The target is a LysM domain-containing protein from the bacterial phylum Nitrospirota, and the sequence used here may cover only part of it.

Target sequence: MGTGGIYHTIQQGETTSSLAQKYGLFWETIWDHPENEQLRNLRKNHNVLFPGDKIFIPAVRIREESVITDKKHRFQRKGIPEKLNMQFLDLYGDPFANAPYTLIVDGKVSNGALDDQGWLRAPISPNAQQARIEIGESGELWALDLDVGHLDPVTELTGIQARLRNMGHYNGPVDGKDGEGLSRAIRSFRSIHGLEINSDINEAFRNKLSEVYKT

The site is the exposed edge of a β-strand, with hydrophobic side chains beside it. The binder is a 64-residue miniprotein.

Starting binder: MLSFMIVKFEDPDGEITSFMLFVRVKDEPDPEPMLVALTNPTEEQQRELRELLRELAEEYERSR

Predicted starting complex, target first:
């Protein structure tokens, strides 16, 4: 039957996106899984599911060659980072020891080498927003584009906007301004996480947002 | 000819906050990341993911 996982029976208000969040997966990992082909053909949209639908949720065991990708990579980071701490390994857990790297943070270039355990430990500005890391030699270069910005507290609209954007609910700018885009994102977040569906920014909303998106 | 890179992100307390996978086909001009992300994975979850990805890579190479 599958490579490991469970079939979940859809309840009122659940979507592929909400289940992906619950299980720590991207929604494409669930939706595009071969075990869900019939569901995809039936529903056409990963967010339009009916109670009683069966959806397969893989246990992170992937035995298919299908690749589910997101070209932009976002990180959850605890606190305000003053360093990037990243370890680079192959599939066997062996480090990319001493590999040369170029780090580009908001256009500022620095060079270094991974340590003998494959770690990049580089200071970055507290205000850094974007980073690009190039690792390796000509012909075998790896390039990663990262969003590294720290997030304002959930007591600030910018902190709320950034978290909702990183979770896929909000597509607008992180500018601290109200708007219909933010209101829709709040309603979407509230719906998926079992809160009363409205656009209010209150203690219940902030607590749930912090619980779901730790910073 | 698949190449893989696993990236672990560590917070200031030394806890692994993200575990990401990148896949490159050696003959392609640009690598395409394969993103399988775990938030705060246990060591057992990390090991299980590596084992599954090795099996996937082997199946891919046999089917080329």
């Amino acid at each position: 039957m599958g490579t490991g996982g469970i079939y979940h029976t859809i309840q009122q208000g659940e979507t592929t996106s909400s289940l992906a969040q619950k299980y720590g997966l991207f929604w494409e990992t669930i939706w595009d899984h071969p075990e869900n082909e019939q569901l995809r053909n039936l529903r056409k949209n990963h967010n339009v599911l009916f109670p009683g639908d069966k959806i397969f949720i893989p246990a992170v065991r992937i035995r298919e060659e299908s690749v589910i990708t997101d070209k932009k990579h976002r990180f959850q980071r605890k606190g305000i980072p003053e360093k990037l701490n990243m370890q680079f390994l192959d599939l066997y857990g062996d480090p990319f020891a001493n590999a040369p790297y170029t780090l580009i943070v908001d256009g500022k270039v620095s060079n270094g080498a991974l340590d003998d355990q494959g770690w990049l430990r580089a200071p970055i500005s507290p205000n850094a927003q974007q980073a690009r890391i190039e690792i390796g030699e000509s012909g075998e270069l790896w390039a990663l584009d990262l969003d590294v910005g720290h997030l304002d507290p959930v007591t600030e609209l910018t902190g709320i906007q950034a978290r909702l954007r990183n979770m896929g609910h909000y597509n607008g700018p992180v500018d601290g301004k109200d708007g219909e885009g933010l209101s829709r994102a709040i309603r979407s977040f509230r719906s998926i996480h079992g809160l009363e569906i409205n656009s209010d920014i209150n203690e219940a909303f902030r607590n749930k947002l912090s619980e779901v998106y730790k910073t | 000819m698949l190449s893989f890179m696993i990236v672990k992100f560590e917070d200031p307390d030394g806890e692994i906050t993200s575990f990401m996978l990148f896949v490159r086909v050696k003959d392609e001009p640009d690598p395409e990341p394969m993103l399988v992300a775990l938030t705060n994975p246990t060591e057992e979850q990390q090991r299980e993911l590596r084992e599954l990805l090795r099996e996937l890579a082997e199946e891919y190479e046999r089917s080329r």

The binder's first strand pairs with that edge, its Ile6, Lys8 and Glu10 making backbone hydrogen bonds to target Leu89, Gln87 and Asn85. The intervening Met5, Val7 and Phe9 face a greasy surface that includes target Met86, Phe88, Phe96 and Trp142. The binder's second strand also reaches target Trp142, while its helix meets target Leu91 and Tyr92.

All structures and binding effects described here are predicted by computation, not measured in a laboratory. Each step is compared with the parent sequence, the best design up to that point. Substitutions are always in the binder.

## Step 1

Met5→Leu + Glu59→Asp ranks about level with the parent sequence, which is retained. Like methionine, Leu5 rests against target Phe88, Phe96 and Trp142, and it trades target Ile135 for Leu144. One medium-sized hydrophobic side chain seems able to stand in for the other. Helix position 59 makes no lasting contact with either acid.

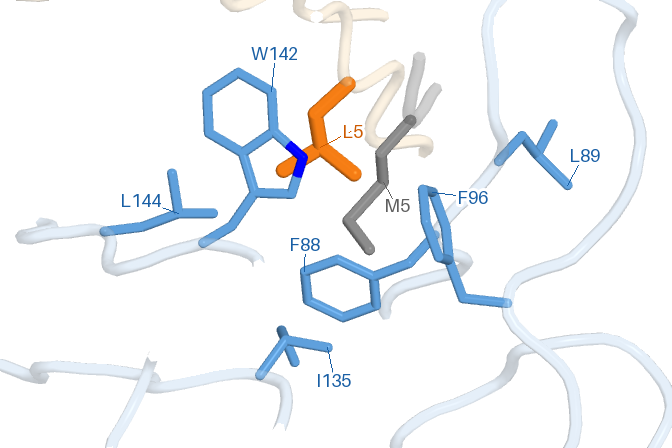
Met5→Leu among target Phe88, Phe96, Trp142 and Leu144, with the old side chain gray, the new one orange and target residues blue. Each close-up shows one of several predicted models, with close polar atoms joined by dashes; only those that persist from model to model count as bonds in the text.

## Step 2

Ser3→Glu + Ile6→Val + Pro33→Leu ranks better and becomes the parent sequence. Glu3 lies against target Trp142, as serine did. Val6 keeps the backbone bond and packing with target Leu89 but no longer reaches Leu91, and position 33 only grazes the target before and after. As the binder shifts, its Glu32 gains packing on target Trp142 and a hydrogen bond to the backbone of Ala143. This may help, but no single substitution can be credited.

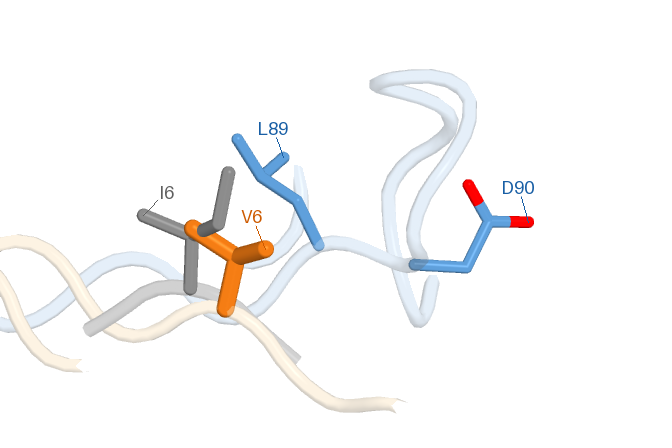
Ile6→Val near target Leu89 and Asp90, with the old binder overlaid on the new pose.

## Step 3

For Glu3→Asp + Lys8→Arg + Arg24→Ala, the predicted effect is strongly negative, and no reliable binding pose emerges. In the parent sequence, binder Glu3 and Arg24 both lean on target Trp142, Arg24 hydrogen-bonds to the backbone of target Leu141, and Lys8 bonds to target Gln87. Alanine has neither arginine's reach nor its side-chain donors, making it a plausible culprit, though the other substitutions may contribute.

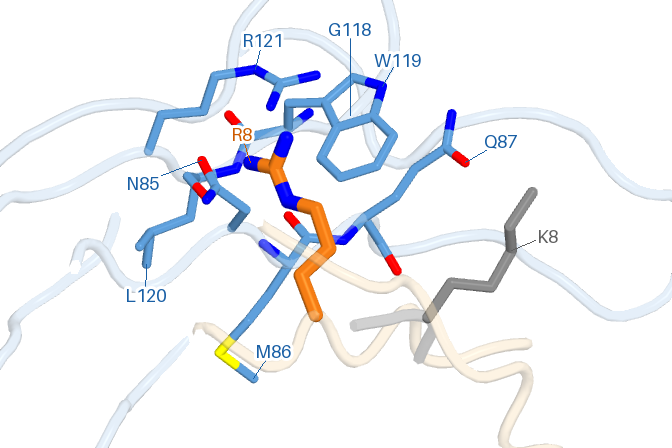
Lys8→Arg near target Gln87 and Trp119, with the variant placed on the earlier pose.

## Step 4

Met5→Tyr + Val7→Ile + Glu59→Arg ranks far lower, leaving the binder's placement uncertain. Binder Met5 was enclosed by target Phe88, Phe96, Trp142 and Leu144, and Val7 sat against target Met86 and Phe88. Enlarging both may overfill this space and push the paired strands apart. Binder Glu59 had no stable contact to lose.

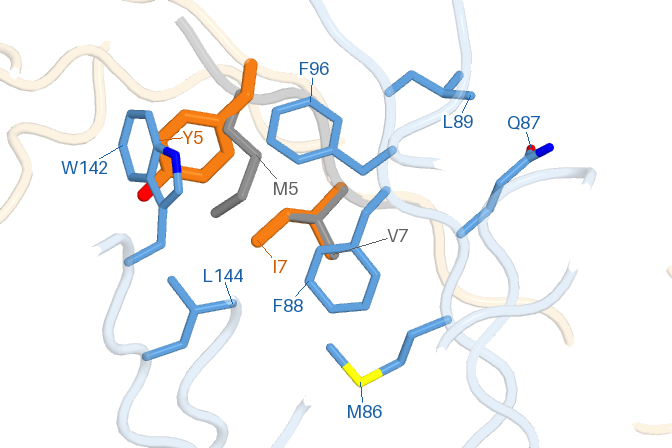
Met5→Tyr + Val7→Ile near target Met86, Phe88, Phe96 and Trp142, with the variant placed on the earlier pose.

## Step 5

The variant Val7→Ser + Lys8→Tyr + Phe22→Leu ranks much worse and cannot be placed with confidence. Serine puts a hydroxyl where valine met target Met86 and Phe88, and leucine offers less surface than phenylalanine to target Trp142 and Leu144. Tyrosine replaces the lysine that bonded to target Gln87. Any of these could be costly.

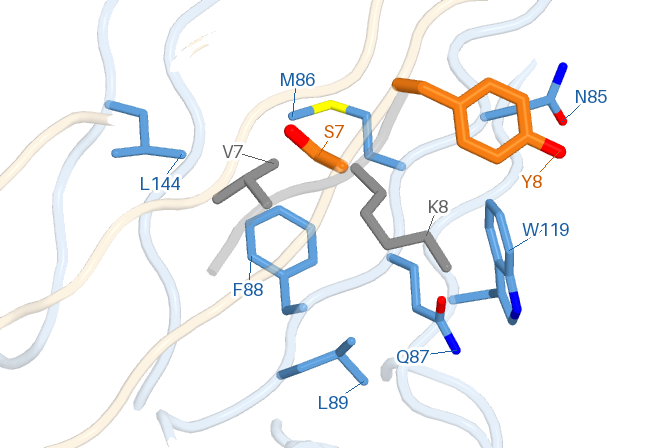
Val7→Ser + Lys8→Tyr near target Met86, Gln87 and Phe88, overlaid on the earlier pose.

## Step 6

Glu61→Ala + Arg64→Tyr leaves the ranking essentially unchanged, so the parent sequence stays. Ala61 gives up the glutamate's hydrogen bond and packing with target Tyr92, and terminal position 64 remains free of steady contacts. Binder Glu32 also lets go of target Trp142 and Ala143. These contacts appear dispensable here, perhaps because exposed hydrogen bonds gain little over bonding to water.

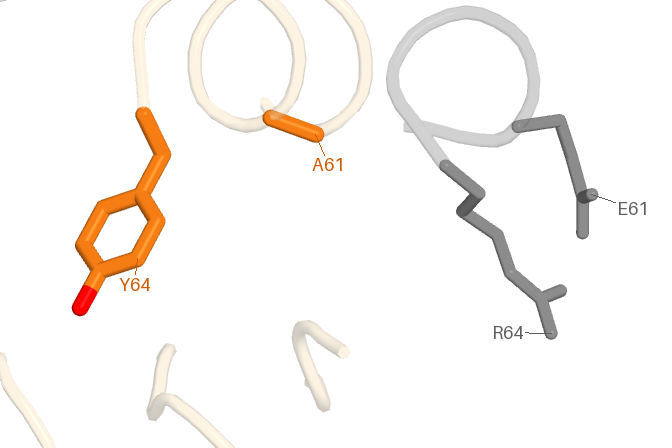
Glu61→Ala + Arg64→Tyr, with the old binder overlaid on the new pose and no target residue close enough to draw.

## Step 7

With Leu52→Phe + Ala57→Trp in the helix, the design ranks lower. Position 52 moves from target Asn45 to Arg61. Alanine at 57 touched both target Leu91 and Tyr92, whereas tryptophan touches only Leu91. The added bulk may keep the helix from settling against that loop.

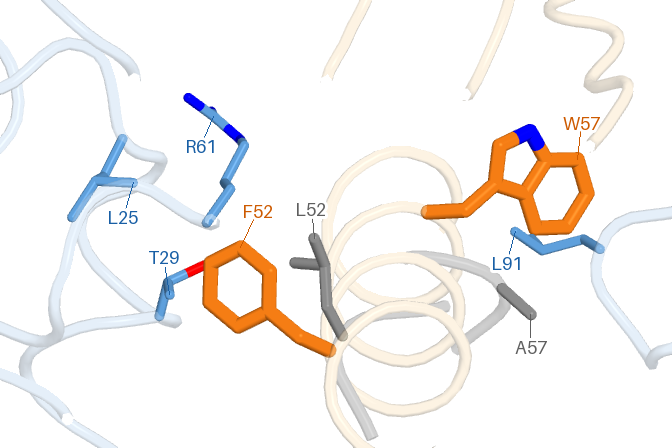
Leu52→Phe + Ala57→Trp near target Arg61 and Leu91, with the old binder overlaid on the new pose.

## Step 8

Met5→Leu + Glu32→Gln + Asn40→Glu has a positive predicted effect and gives the next parent sequence. Leu5 preserves methionine's contacts with target Phe88, Phe96, Trp142 and Leu144. Gln32 leaves target Trp142 and Ala143, and loop position 40 stays clear of the target. Meanwhile, binder Pro31 arrives on target Trp142 and binder Arg50 on Leu91. Since Leu5 brought no gain in the combination of step 1, the benefit may come from this repositioning.

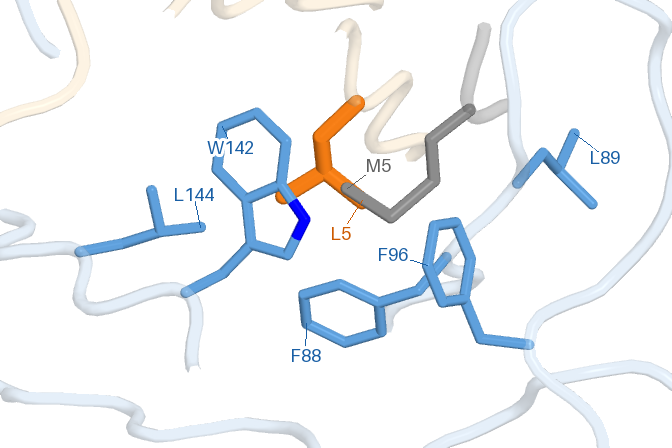
Met5→Leu beside target Phe88, Phe96, Trp142 and Leu144.

## Step 9

Pro31→His + Leu56→Phe ranks worse. His31 loses proline's contact with target Trp142, although binder Phe22 and Gln32 now reach that ring. Helix position 56, previously without a steady partner, meets target Ile6 as phenylalanine. With gains alongside the loss, the contacts do not clearly explain the drop.

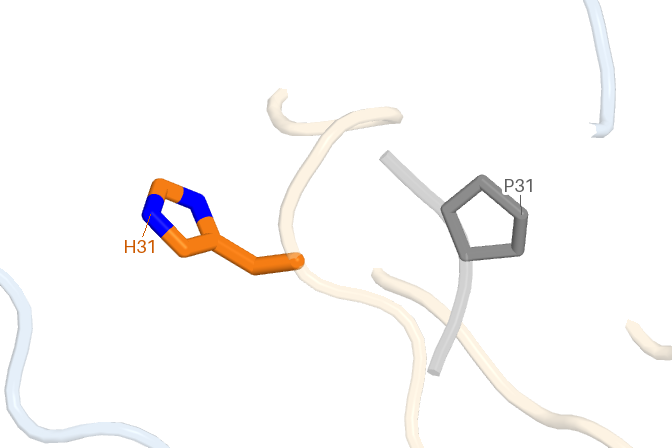
Pro31→His, with the old binder overlaid on the new pose and no target residue within drawing range.

## Step 10

The predicted effect of Phe9→Tyr + Arg24→Gln + Arg50→Ala is negative. Tyr9 keeps target Leu84 but loses Met86, suggesting that a hydroxyl sits poorly on this nonpolar surface. The shorter Gln24 still touches target Trp142 and bonds to the backbone of Leu141, but no longer to that of Glu140. Ala50 loses target Leu91 and Tyr92. Each substitution gives something up, so the cost may be shared.

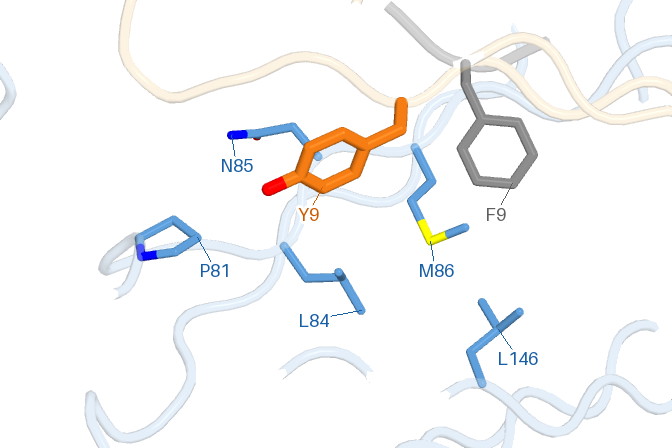
Phe9→Tyr near target Leu84, Met86 and Leu146.

## Step 11

Phe9→Ser + Asp11→Glu + Met34→Asn ranks far below the parent sequence. Ser9 abandons target Leu84 and Met86 for Phe75, and binder Glu3 slips off target Trp142. Two previously idle positions gain partners: Glu11 reaches target Arg77 and Lys78, and Asn34 hydrogen-bonds to target His73. These new contacts apparently cannot make up for lost hydrophobic packing at position 9.

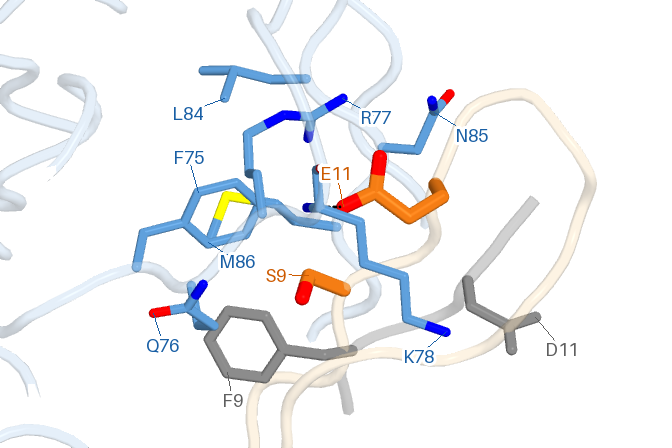
Phe9→Ser + Asp11→Glu near target Phe75, Arg77, Lys78 and Met86.

## Step 12

Phe9→Ile + Met34→Leu + Arg64→Gln ranks higher and is carried forward. Ile9 retains target Met86 and exchanges Leu84 for Phe75. Isoleucine is nonpolar and β-branched, which suits a strand, and unlike tyrosine and serine it carries no hydroxyl. Leu34 adds a contact with target Val60 and may share the credit, while position 64 still has no regular partner.

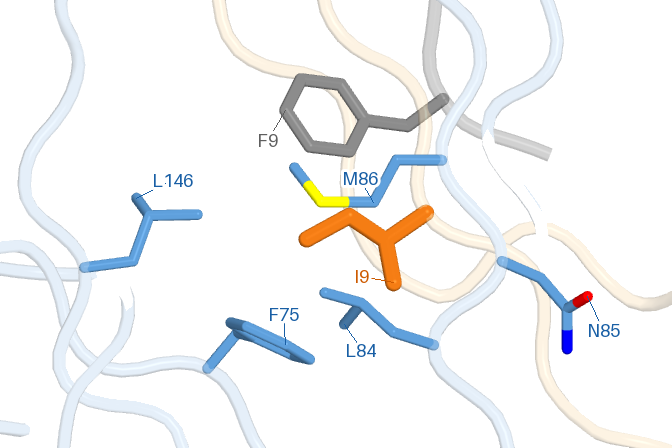
Phe9→Ile near target Phe75, Met86 and Leu146.

## Step 13

Ser18→Leu + Val25→Pro + Val36→Pro ranks much lower. Position 18 brushes target Tyr213 instead of Phe75, position 25 has no steady contact either way, and position 36 goes from skimming target Asn166 to resting on Gly168. Binder Pro29 loses its backbone bond to target Ala143, and Pro31 loses target Leu144. Proline lacks a backbone NH, so one or both new prolines may distort the binder's sheet.

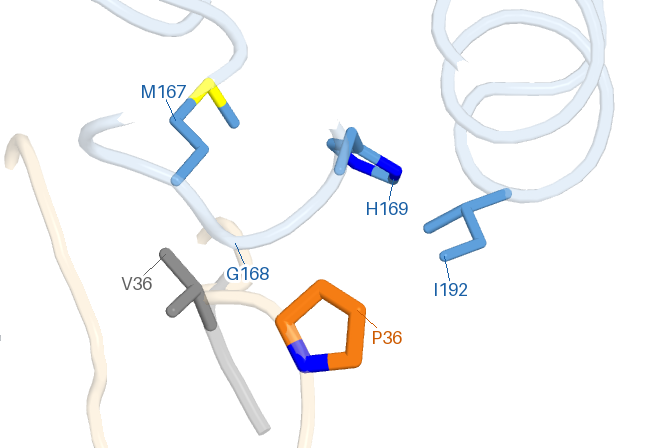
Val36→Pro near target Gly168 and Ile192, with the old binder overlaid on the new pose.

## Step 14

Glu3→Asp + Phe4→Gln + Lys8→Ile has a large negative predicted effect and yields no trustworthy pose. All lie in the pairing strand, where Glu3 met target Trp142, Phe4 covered target Leu91, and Lys8 paired with target Gln87 while lying against Leu89. Aspartate is shorter and a poor strand former, and glutamine is a polar substitute for a ring. Every variant replacing Lys8 has lost its pose, but always with other substitutions present.

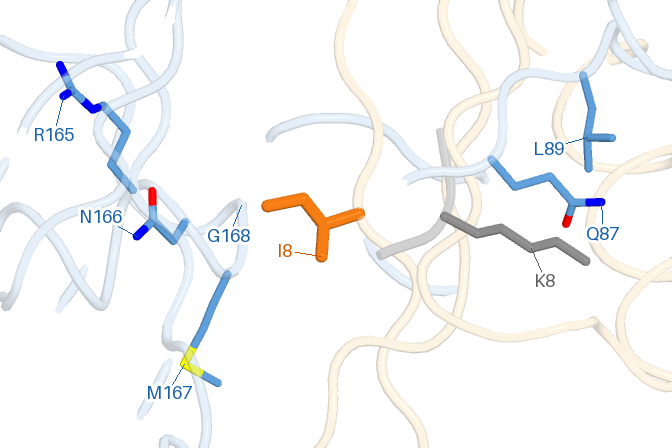
Lys8→Ile near target Gln87 and Leu89, with the variant placed on the earlier pose.

## Step 15

With Phe4→Leu + Asp30→Asn + Leu56→Met, the design ranks far worse. Leu4 still touches target Leu91, though with a smaller side chain. Position 30 trades a hydrogen bond from its backbone to target Lys71 for simple packing, and Met56 loses leucine's contacts with target Ala59 and Val60. These modest losses do not fully account for so large a fall.

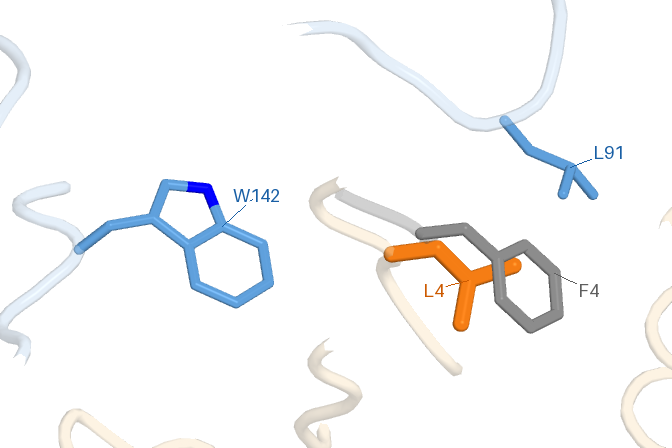
Phe4→Leu near target Leu91 and Trp142.

## Step 16

Val25→Pro + Pro31→His ranks better, and the parent sequence takes both substitutions. Neither new residue holds a steady target contact, and His31 gives up proline's packing on target Trp142 and Leu144. The effect seems indirect: the binder shifts so that its Val7 reaches target Leu144, and its Ile9 and Met20 reach Leu146. In exchange, binder Leu5 leaves target Leu144, Lys8 leaves Leu89, and Glu10 loses its salt bridge to Arg121.

Both substitutions appeared earlier in lower-ranking combinations. A poor result for a group does not condemn every member.

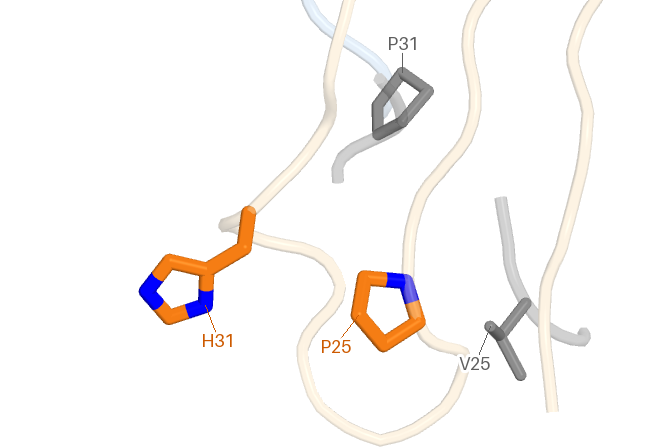
Val25→Pro + Pro31→His, with the old binder overlaid on the new pose and no target residue near enough to show.

## Step 17

For Val36→Pro + Leu56→Phe + Ala57→Lys, the ranking is far lower. The binder adopts a different pose, with position 36 leaving target Asn47 and only brushing Ile192. Binder Leu56 and Ala57 had rested on target Leu91, Ala57 also on Tyr92, and their replacements hold neither. Larger side chains may obstruct the helix, as suspected in step 7, while Pro36 may disturb the third strand.

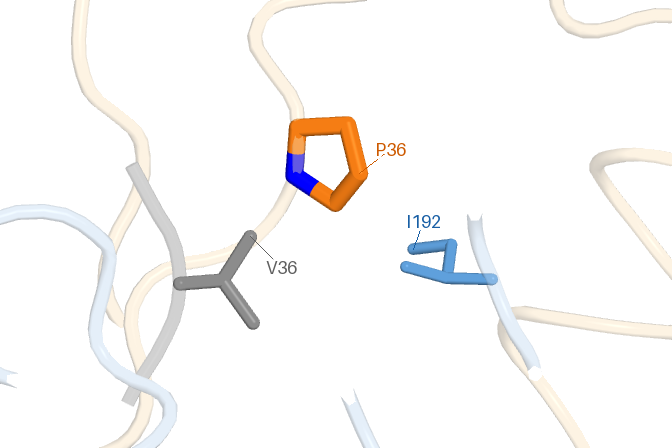
Val36→Pro near target Ile192, with the old binder overlaid on the new pose.

## Step 18

The predicted effect of Asp27→Gly + Ala37→Pro is strongly negative. Neither position has a stable target contact before or after, but glycine can loosen a loop and proline can kink a strand. Binder Val7, Ile9 and Met20 lose the packing on target Leu144 and Leu146 gained in step 16. The binder regains contacts with target Leu89, Arg121 and Trp142, which apparently do not compensate.

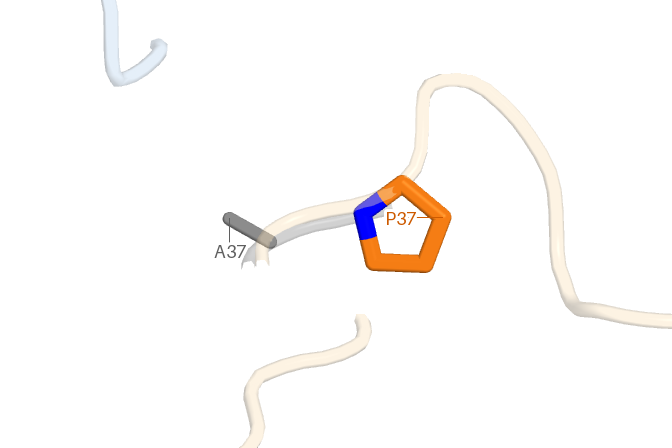
Ala37→Pro, with the old binder overlaid on the new pose and no target residue close enough to draw.

## What the target wants

The best design comes from step 16 and accumulates the substitutions of steps 2, 8, 12 and 16. It ranks far higher than the starting binder, and its interface is predicted with confidence.

Final binder: MLEFLVVKIEDPDGEITSFMLFVRPKDEPDHQLLLVALTEPTEEQQRELRELLRELAEEYERSQ

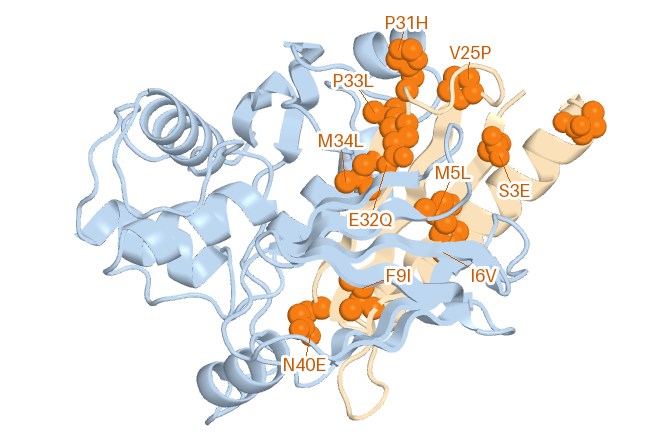
The final complex, with the target pale blue, the binder pale orange and side chains that differ from the start as orange spheres.

The predictions favor a binder strand that pairs through positions 6, 8 and 10 with target Leu89, Gln87 and Asn85. Between these, they favor medium-sized nonpolar side chains: leucine or methionine at 5 against target Phe88, Phe96 and Trp142, valine at 7 against Phe88 and Leu144, and isoleucine at 9 against Met86 and Leu146.

Around this core, the best design keeps Lys8 in the pairing strand, Glu3 and Phe22 on target Trp142, and Met20 on target Leu146. Its Arg24 is long enough to donate hydrogen bonds to the backbone of target Glu140 and Leu141. Binder Phe4, Leu56 and the small Ala57 cover target Leu91.

The predictions disfavor hydroxyl-bearing residues at binder positions 5, 7 and 9, shorter side chains at 24, added bulk at 56 and 57, and proline at 36 or 37. Because substitutions came in groups, each preference remains an inference. Overall, the predictions favor preserving the strand pairing and the hydrophobic fit beside it over adding polar contacts at the rim.